The target is a MarR family transcriptional regulator from Actinomycetota: MDAPRWLDEREERAWRGYRRMRRLLDLELARELAQDAGLSEPDYDVLSDLSETPDQRLRLSELADRMLWSRSRLSHHLTRMQQRGLVTREECASDGRGSVIALTPAGRRAIEAAAPGHVAAVRRHLIDLLTPDEIEALGALTHRVVDHLTAPARPGDDRPRRAAPTPAGPEL

The starting design is a 68-residue minibinder: SLTPREAYEAGARELYNSMLEEDRPEFAKWLKESYEAVKAAGITGEDDIYSEMGRRVWLRGILYSLKR

Here is the predicted structure of the unmutated complex.
């Protein structure tokens, strides 16, 4: 019976700290965004992405890719956002490529009102707690892990690729 | 007192200069395309166009700080 290579005490403490920080930080940022702006994190992400285009529009598939969501999950979320007046769906022209999602004036006002406070919350709950050396270390380690997770299949990596069993979303 | 155009140009220059060099060409293209989109949306009058452009640049700067 082969035992796994267990984490040592320092490694376990770091891993537990990262897991707990991630969950608590996500919950706190989402709570404050809801209280202060009436937006969920996915609302904010959709509005942010749309506002950064010249015509304030993106295809549903492009939004889903940016959010790392399935199209079905995003479509249900956008229906709720449309009911709140934050976005609209526009039918694709003859090319058959699915819906185009457009930012409304109300959605534009919502992201304009929310964005400054959301940046301030990220500073208050994480960035301002760190030294400059810790900021540099955080950037280096997160970029290293992100690069690993987003790299193309490596030579010798034969593990099958499959649809994610759970969405990579803020609902953790 | 700055006109809306002068305020927009100052804000756009400030954001451009603060961006990573690799992001600057896309931002410059975005400014041009956004100006055309604002006009196509039926906003008339130079002051109104540049007031809208100024708001877009302001928001882009805030969102850029979180995305990079």

On the target, the site includes a mostly acidic helical stretch from Y44 to E52, the loop from T53 to Q56, and a second helical stretch from R108 to V122. The binder lays its third helix against the helical parts and its second beside the loop. All structures and binding effects here come from computation, not measurement. Each mutant is built on the best design so far, the incumbent, and compared with it.

We begin with S34E, in the binder's second helix, where the serine only grazes target P54. Following this mutation, the complex is predicted to be far less stable. The model cannot place the binder with confidence, so there are no new contacts to read. A negative charge may be unwelcome beside a loop that carries target D55. The starting design remains the incumbent.

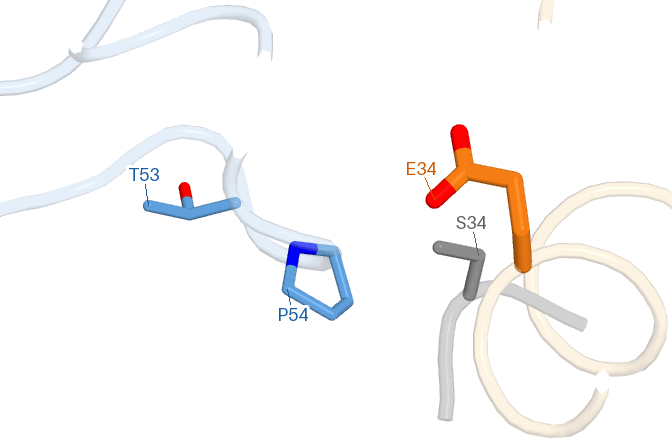
S34E beside target T53 and P54, with the old side chain gray, the new one orange and the target's residues blue. In every panel, a dashed line is a polar contact in that particular model; the description keeps to bonds found in a majority of the models.

R55E/L66Q changes two positions in the third helix. Binder R55 sits near the like charge of target R108, while L66 rests against target Y44, H118, V119 and V122. For this pair, the model expects binding to fall sharply, and it finds no reliable arrangement of the complex. A polar glutamine plausibly suits that largely hydrophobic patch poorly, though the charge reversal could also contribute. Neither mutation is kept.

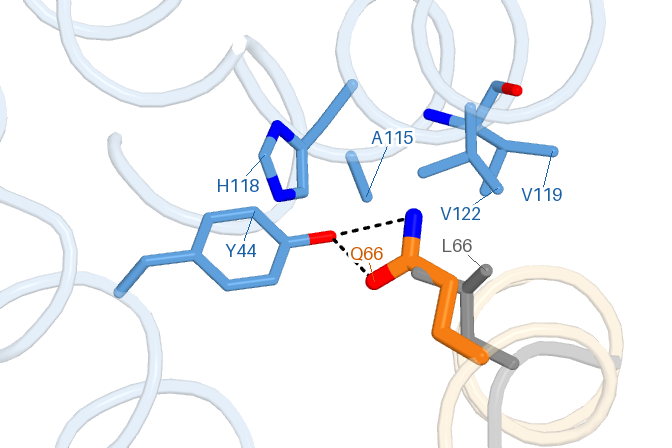
L66Q with target Y44, A115, H118, V119 and V122.

E14K/V38I alters the first and second helices, at positions with no lasting hold on the target. Should it be made, recognition is predicted to continue about unaltered. The new side chains also stay off the interface. Binder A37 now meets target D55 and binder R56 leans on target Q56, with no evident benefit, so the incumbent stands.

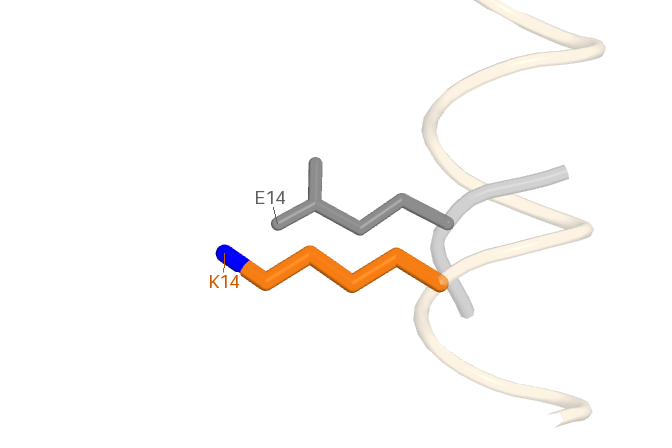
E14K, with no target residue close enough to draw.

In S34L/K67R, the serine is again the one grazing target P54, and the lysine, in the binder's tail, forms salt bridges with target D49 and E52. What is modeled here appears to enhance binding. Neither new residue touches the target consistently, but binder W30 gains contact with target T53, and binder R56 lies against target Q56 and hydrogen-bonds to it. The benefit may come indirectly, from better seating on the loop, and cannot be assigned to either mutation. Both are carried forward.

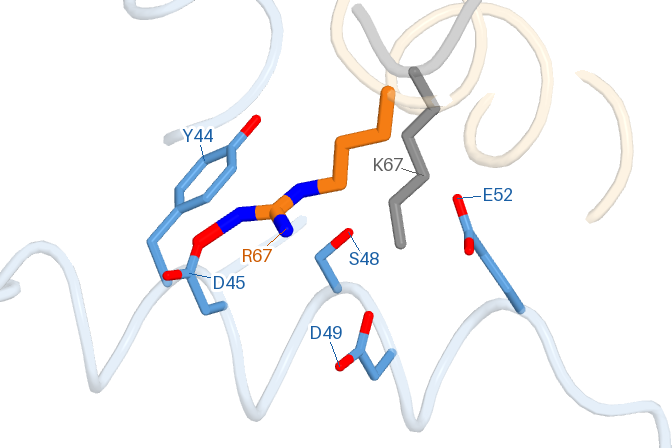
K67R with target Y44, D45, S48, D49 and E52.

L59F replaces a third-helix leucine that lies against target I111 and E112. Following this mutation, the modeled complex is less stable. The ring keeps those neighbors and adds target S51 and A115, but binder W58 loses target E112 and P116, and binder R56 trades its bond to target Q56 for one to the T53 backbone. The extra bulk probably disturbs the adjacent packing, so touching more of the target need not help. Leucine stays.

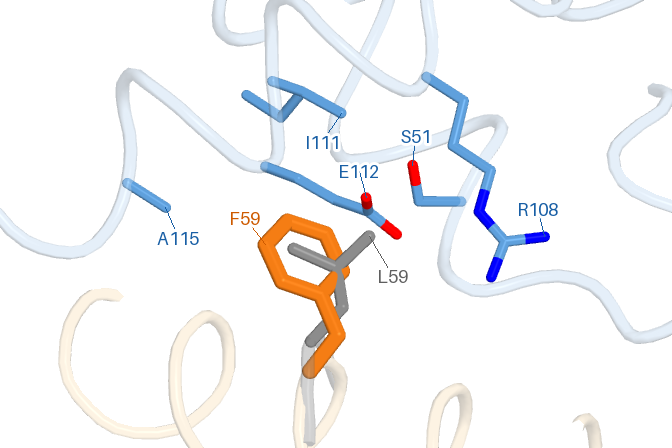
L59F with target S51, R108, I111, E112 and A115.

Next is R56Q/R67N. Binder R56 hydrogen-bonds to target Q56 and the backbone of P54, despite lying near target R108; binder R67 has no regular partner. For this mutant, the model expects a steep fall in binding. The binder shifts, its L34 meets target P54, and the asparagine bonds to target E52, but the glutamine only brushes the loop and R108. Losing the arginine's bonds is a likely cause, although the pairing leaves that open. The mutant is dropped.

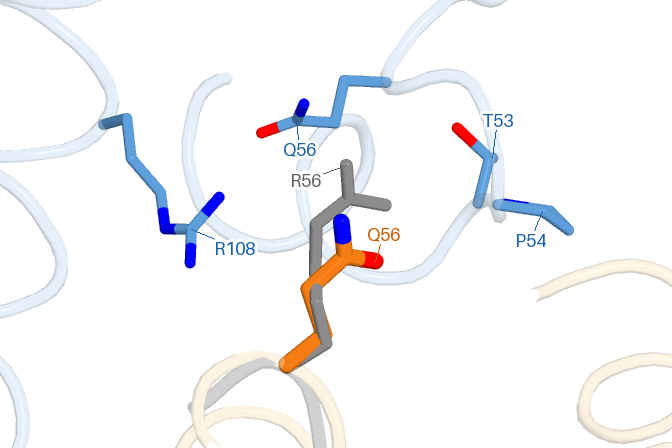
R56Q with target T53, P54, Q56 and R108.

R56E/R67L removes the same two arginines, one bonded to the loop and one unengaged. Should it be made, predicted recognition deteriorates badly, and no dependable binding geometry emerges. Glutamate might seem a good partner for target R108, but it cannot donate a hydrogen bond to a backbone carbonyl as arginine can. That may explain the result, though the leucine's share is unknown. The incumbent is unchanged.

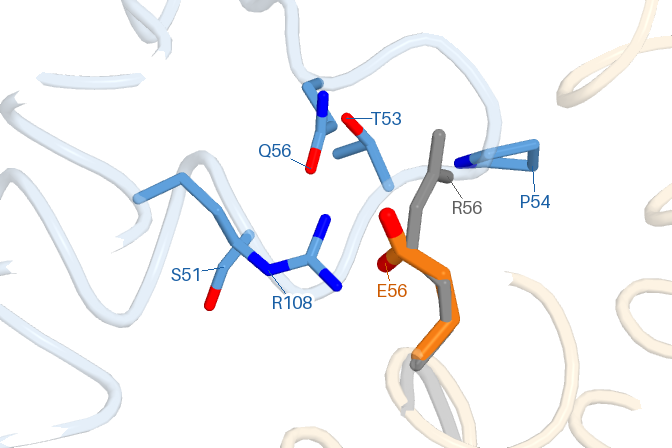
R56E, laid onto the earlier design's pose, with target S51, T53, P54, Q56 and R108.

R56I changes the loop-bonded arginine alone. In the model, it appears to impair binding severely. The isoleucine just reaches target R108 and makes no bonds to the loop, and a new salt bridge from binder R67 to target E52 does not compensate. This isolates position 56 and suggests that its hydrogen bonds outweigh any repulsion from R108. Arginine is retained.

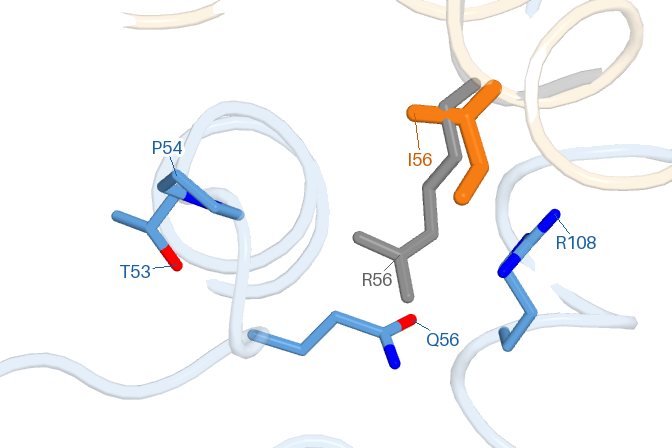
R56I with target T53, P54, Q56 and R108.

L66K replaces the leucine that, in the incumbent, nestles against target H118, V119 and V122. Following this mutation, the complex is predicted to be much less stable. The lysine holds on only to V119, the binder moves, and its L63 loses target I111. This patch probably needs a nonpolar partner, which would also fit the earlier mutant containing L66Q. Leucine stays.

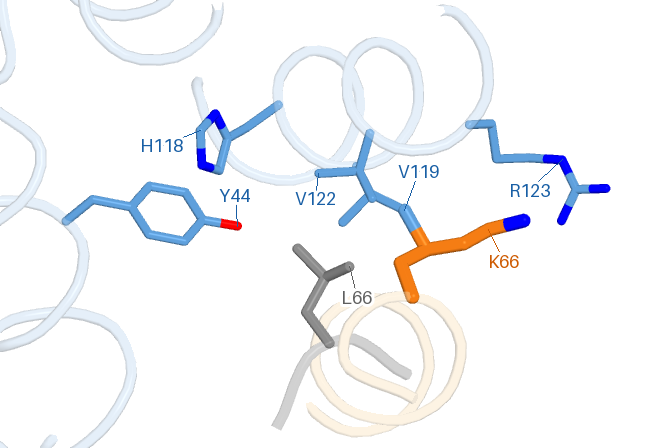
L66K with target Y44, H118, V119, V122 and R123.

E33Y/R67I exchanges a second-helix glutamate resting on target P54 and the unengaged tail arginine. For this pair, the model expects binding to drop a long way. Yet the tyrosine still rests on P54, the isoleucine meets target E52, and binder A37 reaches target D55. These contacts do not explain the loss, although removing a positive charge near an acidic surface may matter. Both mutations are discarded.

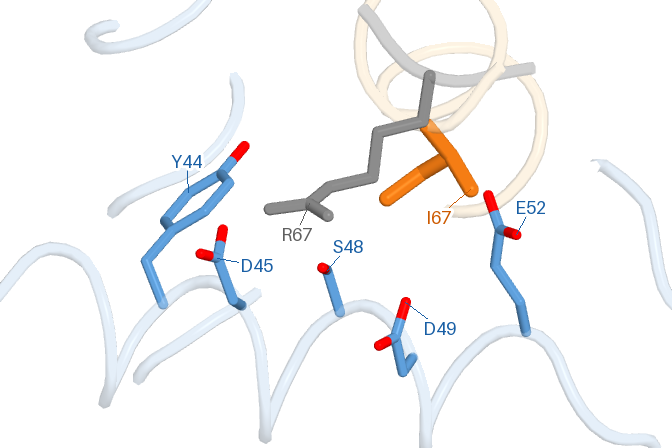
R67I with target Y44, D45, S48, D49 and E52.

R56L returns to the binder arginine that bonds to target P54 and Q56. Should it be made, recognition is expected to deteriorate, though less than with isoleucine. The leucine skims target Q56 and R108, while binder R55 gains target E112 and binder L59 gains target S51. Those additions, or leucine's greater ease in a helix, may soften the loss of the hydrogen bonds. The incumbent stands.

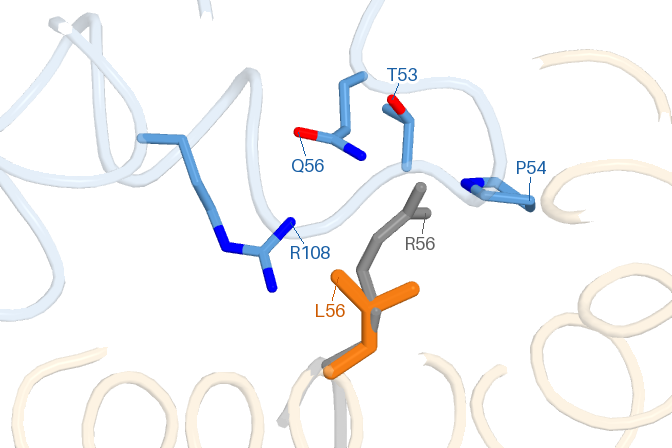
R56L with target T53, P54, Q56 and R108.

R56V puts a small branched residue in place of that same loop-binding arginine. As modeled, it appears to impair binding greatly. The valine makes only glancing contact with target R108, and binder L63 loses target Y44; new contacts from binder R55 to target E112 and binder R68 to target M67 do not make up for it. Valine presumably lacks both the reach and the donor groups the loop calls for. Arginine stays.

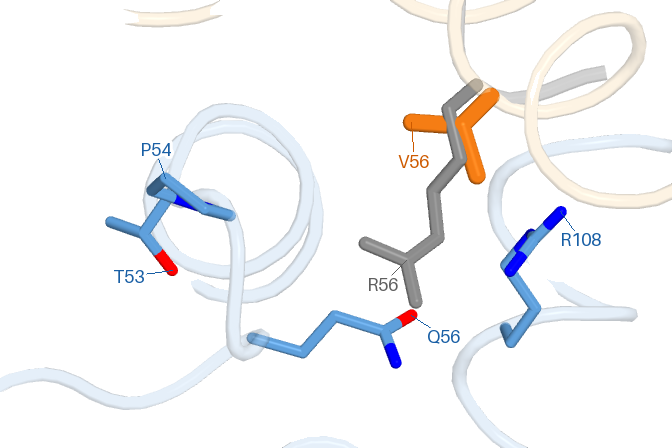
R56V with target T53, P54, Q56 and R108.

In E52K/R67N, the glutamate is the binder's own E52, a third-helix residue salt-bridged to target R108, and the arginine is the unattached one in the tail. Following these mutations, the predicted complex is less stable. The lysine faces R108 with a like charge, and the asparagine hardly reaches target E52 and L172. Binder R56 swaps its bond to target Q56 for bonds to the S51 and T53 backbone, and binder W30 loses T53. Turning attraction into repulsion is a plausible cause, but it is not isolated. Neither mutation is kept.

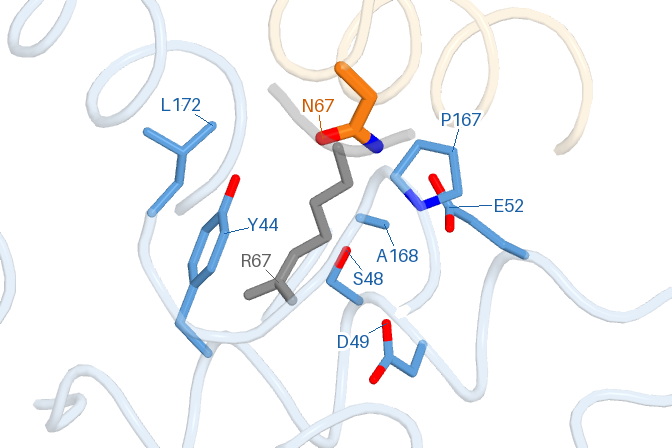
R67N with target Y44, S48, D49, E52, P167, A168 and L172.

R60Q/L63K alters the third helix, where R60 lightly touches target E52 and L63 sits among target Y44, S48, E52 and I111. For this mutant, the model expects binding to fall drastically and cannot settle on a placement. Burying a lysine where leucine fitted is the likelier cause, although the glutamine may contribute. The incumbent remains.

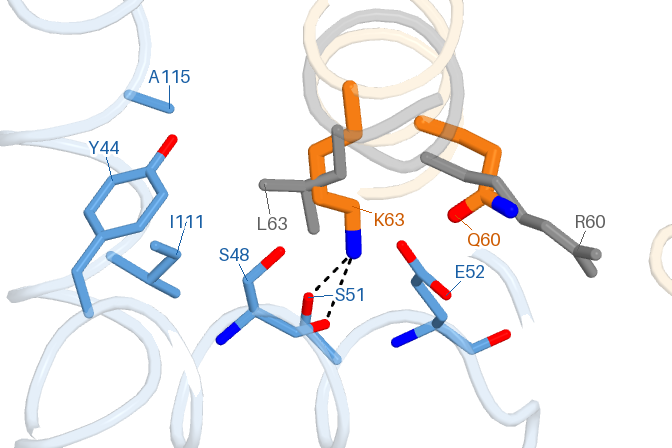
L63K and R60Q with target Y44, S48, S51, E52, I111 and A115.

W30F/R60Y replaces the second-helix tryptophan, which covers target T53 and P54 and bonds to the backbone of target E52, along with the arginine grazing that glutamate. Should it be made, recognition is predicted to improve. The phenylalanine gives up the hydrogen bond but lies along target E52, T53 and P54, and the tyrosine also presses on target E52. Binder R67 forms a salt bridge with that glutamate, and binder A37 and L59 gain target D55 and S51, though binder R56 loses its bond to target Q56. Closer packing around the loop's entrance may be responsible, with neither ring separately creditable. This pair becomes the incumbent.

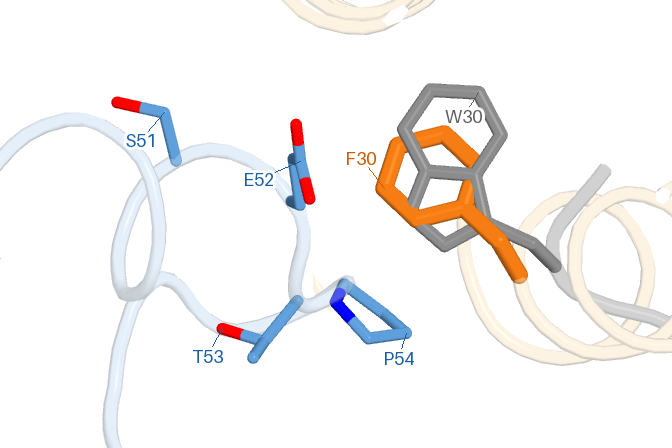
W30F with target S51, E52, T53 and P54.

V38I now comes alone, at a second-helix valine that makes no regular contact with the target. In the model, it appears to enhance binding. The isoleucine also stays off the interface, but binder R56 adds hydrogen bonds to the backbone of target S51 and T53. The larger side chain may adjust the binder's internal packing. Its earlier pairing with E14K was neutral, so the effect seems to depend on context. V38I is carried forward.

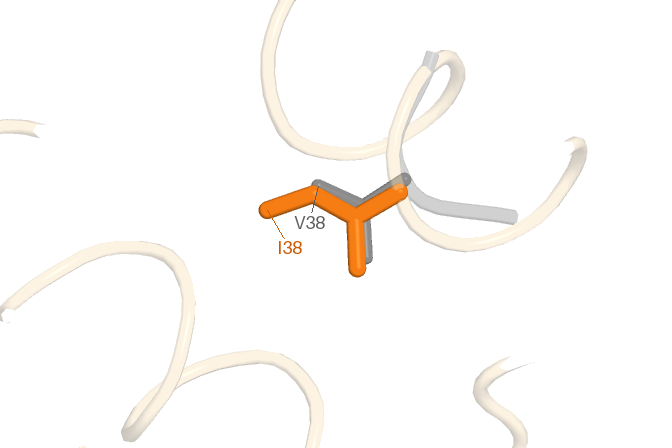
V38I, with no target residue close enough to draw.

E52Y/R68K replaces the binder glutamate paired with target R108 and the terminal arginine, which in this incumbent forms salt bridges with target D45 and D49 and bonds to the backbone of target R66. Following these mutations, the complex is predicted to be far less stable. The tyrosine only brushes target Q56 and R108, the lysine scarcely reaches target D45, and binder A37 leaves the loop. Charge pairing is lost at both positions, and either loss could be responsible. The incumbent stands.

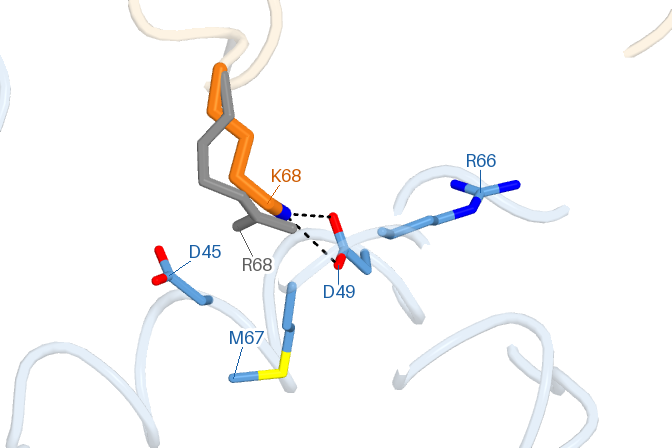
R68K with target D45, D49, R66 and M67.

The best design overall carries W30F, S34L, V38I, R60Y and K67R. It is predicted to bind far better than the start, with a confidently modeled interface: SLTPREAYEAGARELYNSMLEEDRPEFAKFLKELYEAIKAAGITGEDDIYSEMGRRVWLYGILYSLRR

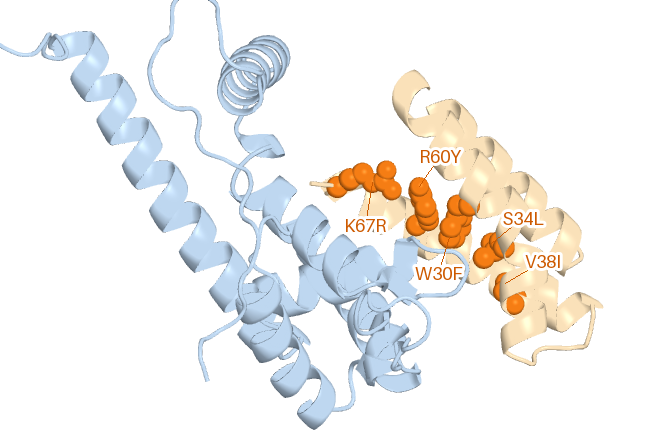
The final complex, with the target pale blue, the binder pale orange and the side chains that differ from the start as orange spheres.

The predictions favor a binder that combines fitted hydrophobic packing with hydrogen bonds to the target's loop. The clearest preferences are for arginine at binder position 56, bonding to the backbone of target S51, T53 and P54; leucine at 66, against target H118, V119 and V122; and leucine over the bulkier phenylalanine at 59. Leucine also seems to suit position 63, among target Y44, S48, E52 and I111. Binder W58 and I62 complete this face around target P116, though neither was varied.

Around that center, paired mutations point to aromatic rings at binder positions 30 and 60 beside target E52, a glutamate at 52 for target R108, and arginines at 67 and 68 for target E52, D45 and D49. The preferred design also has leucine at 34 and isoleucine at 38, which probably act indirectly. The predictions argue against glutamate at 34, charged or polar residues at 63 and 66, and giving up the arginine at 56, even though it lies near a like charge.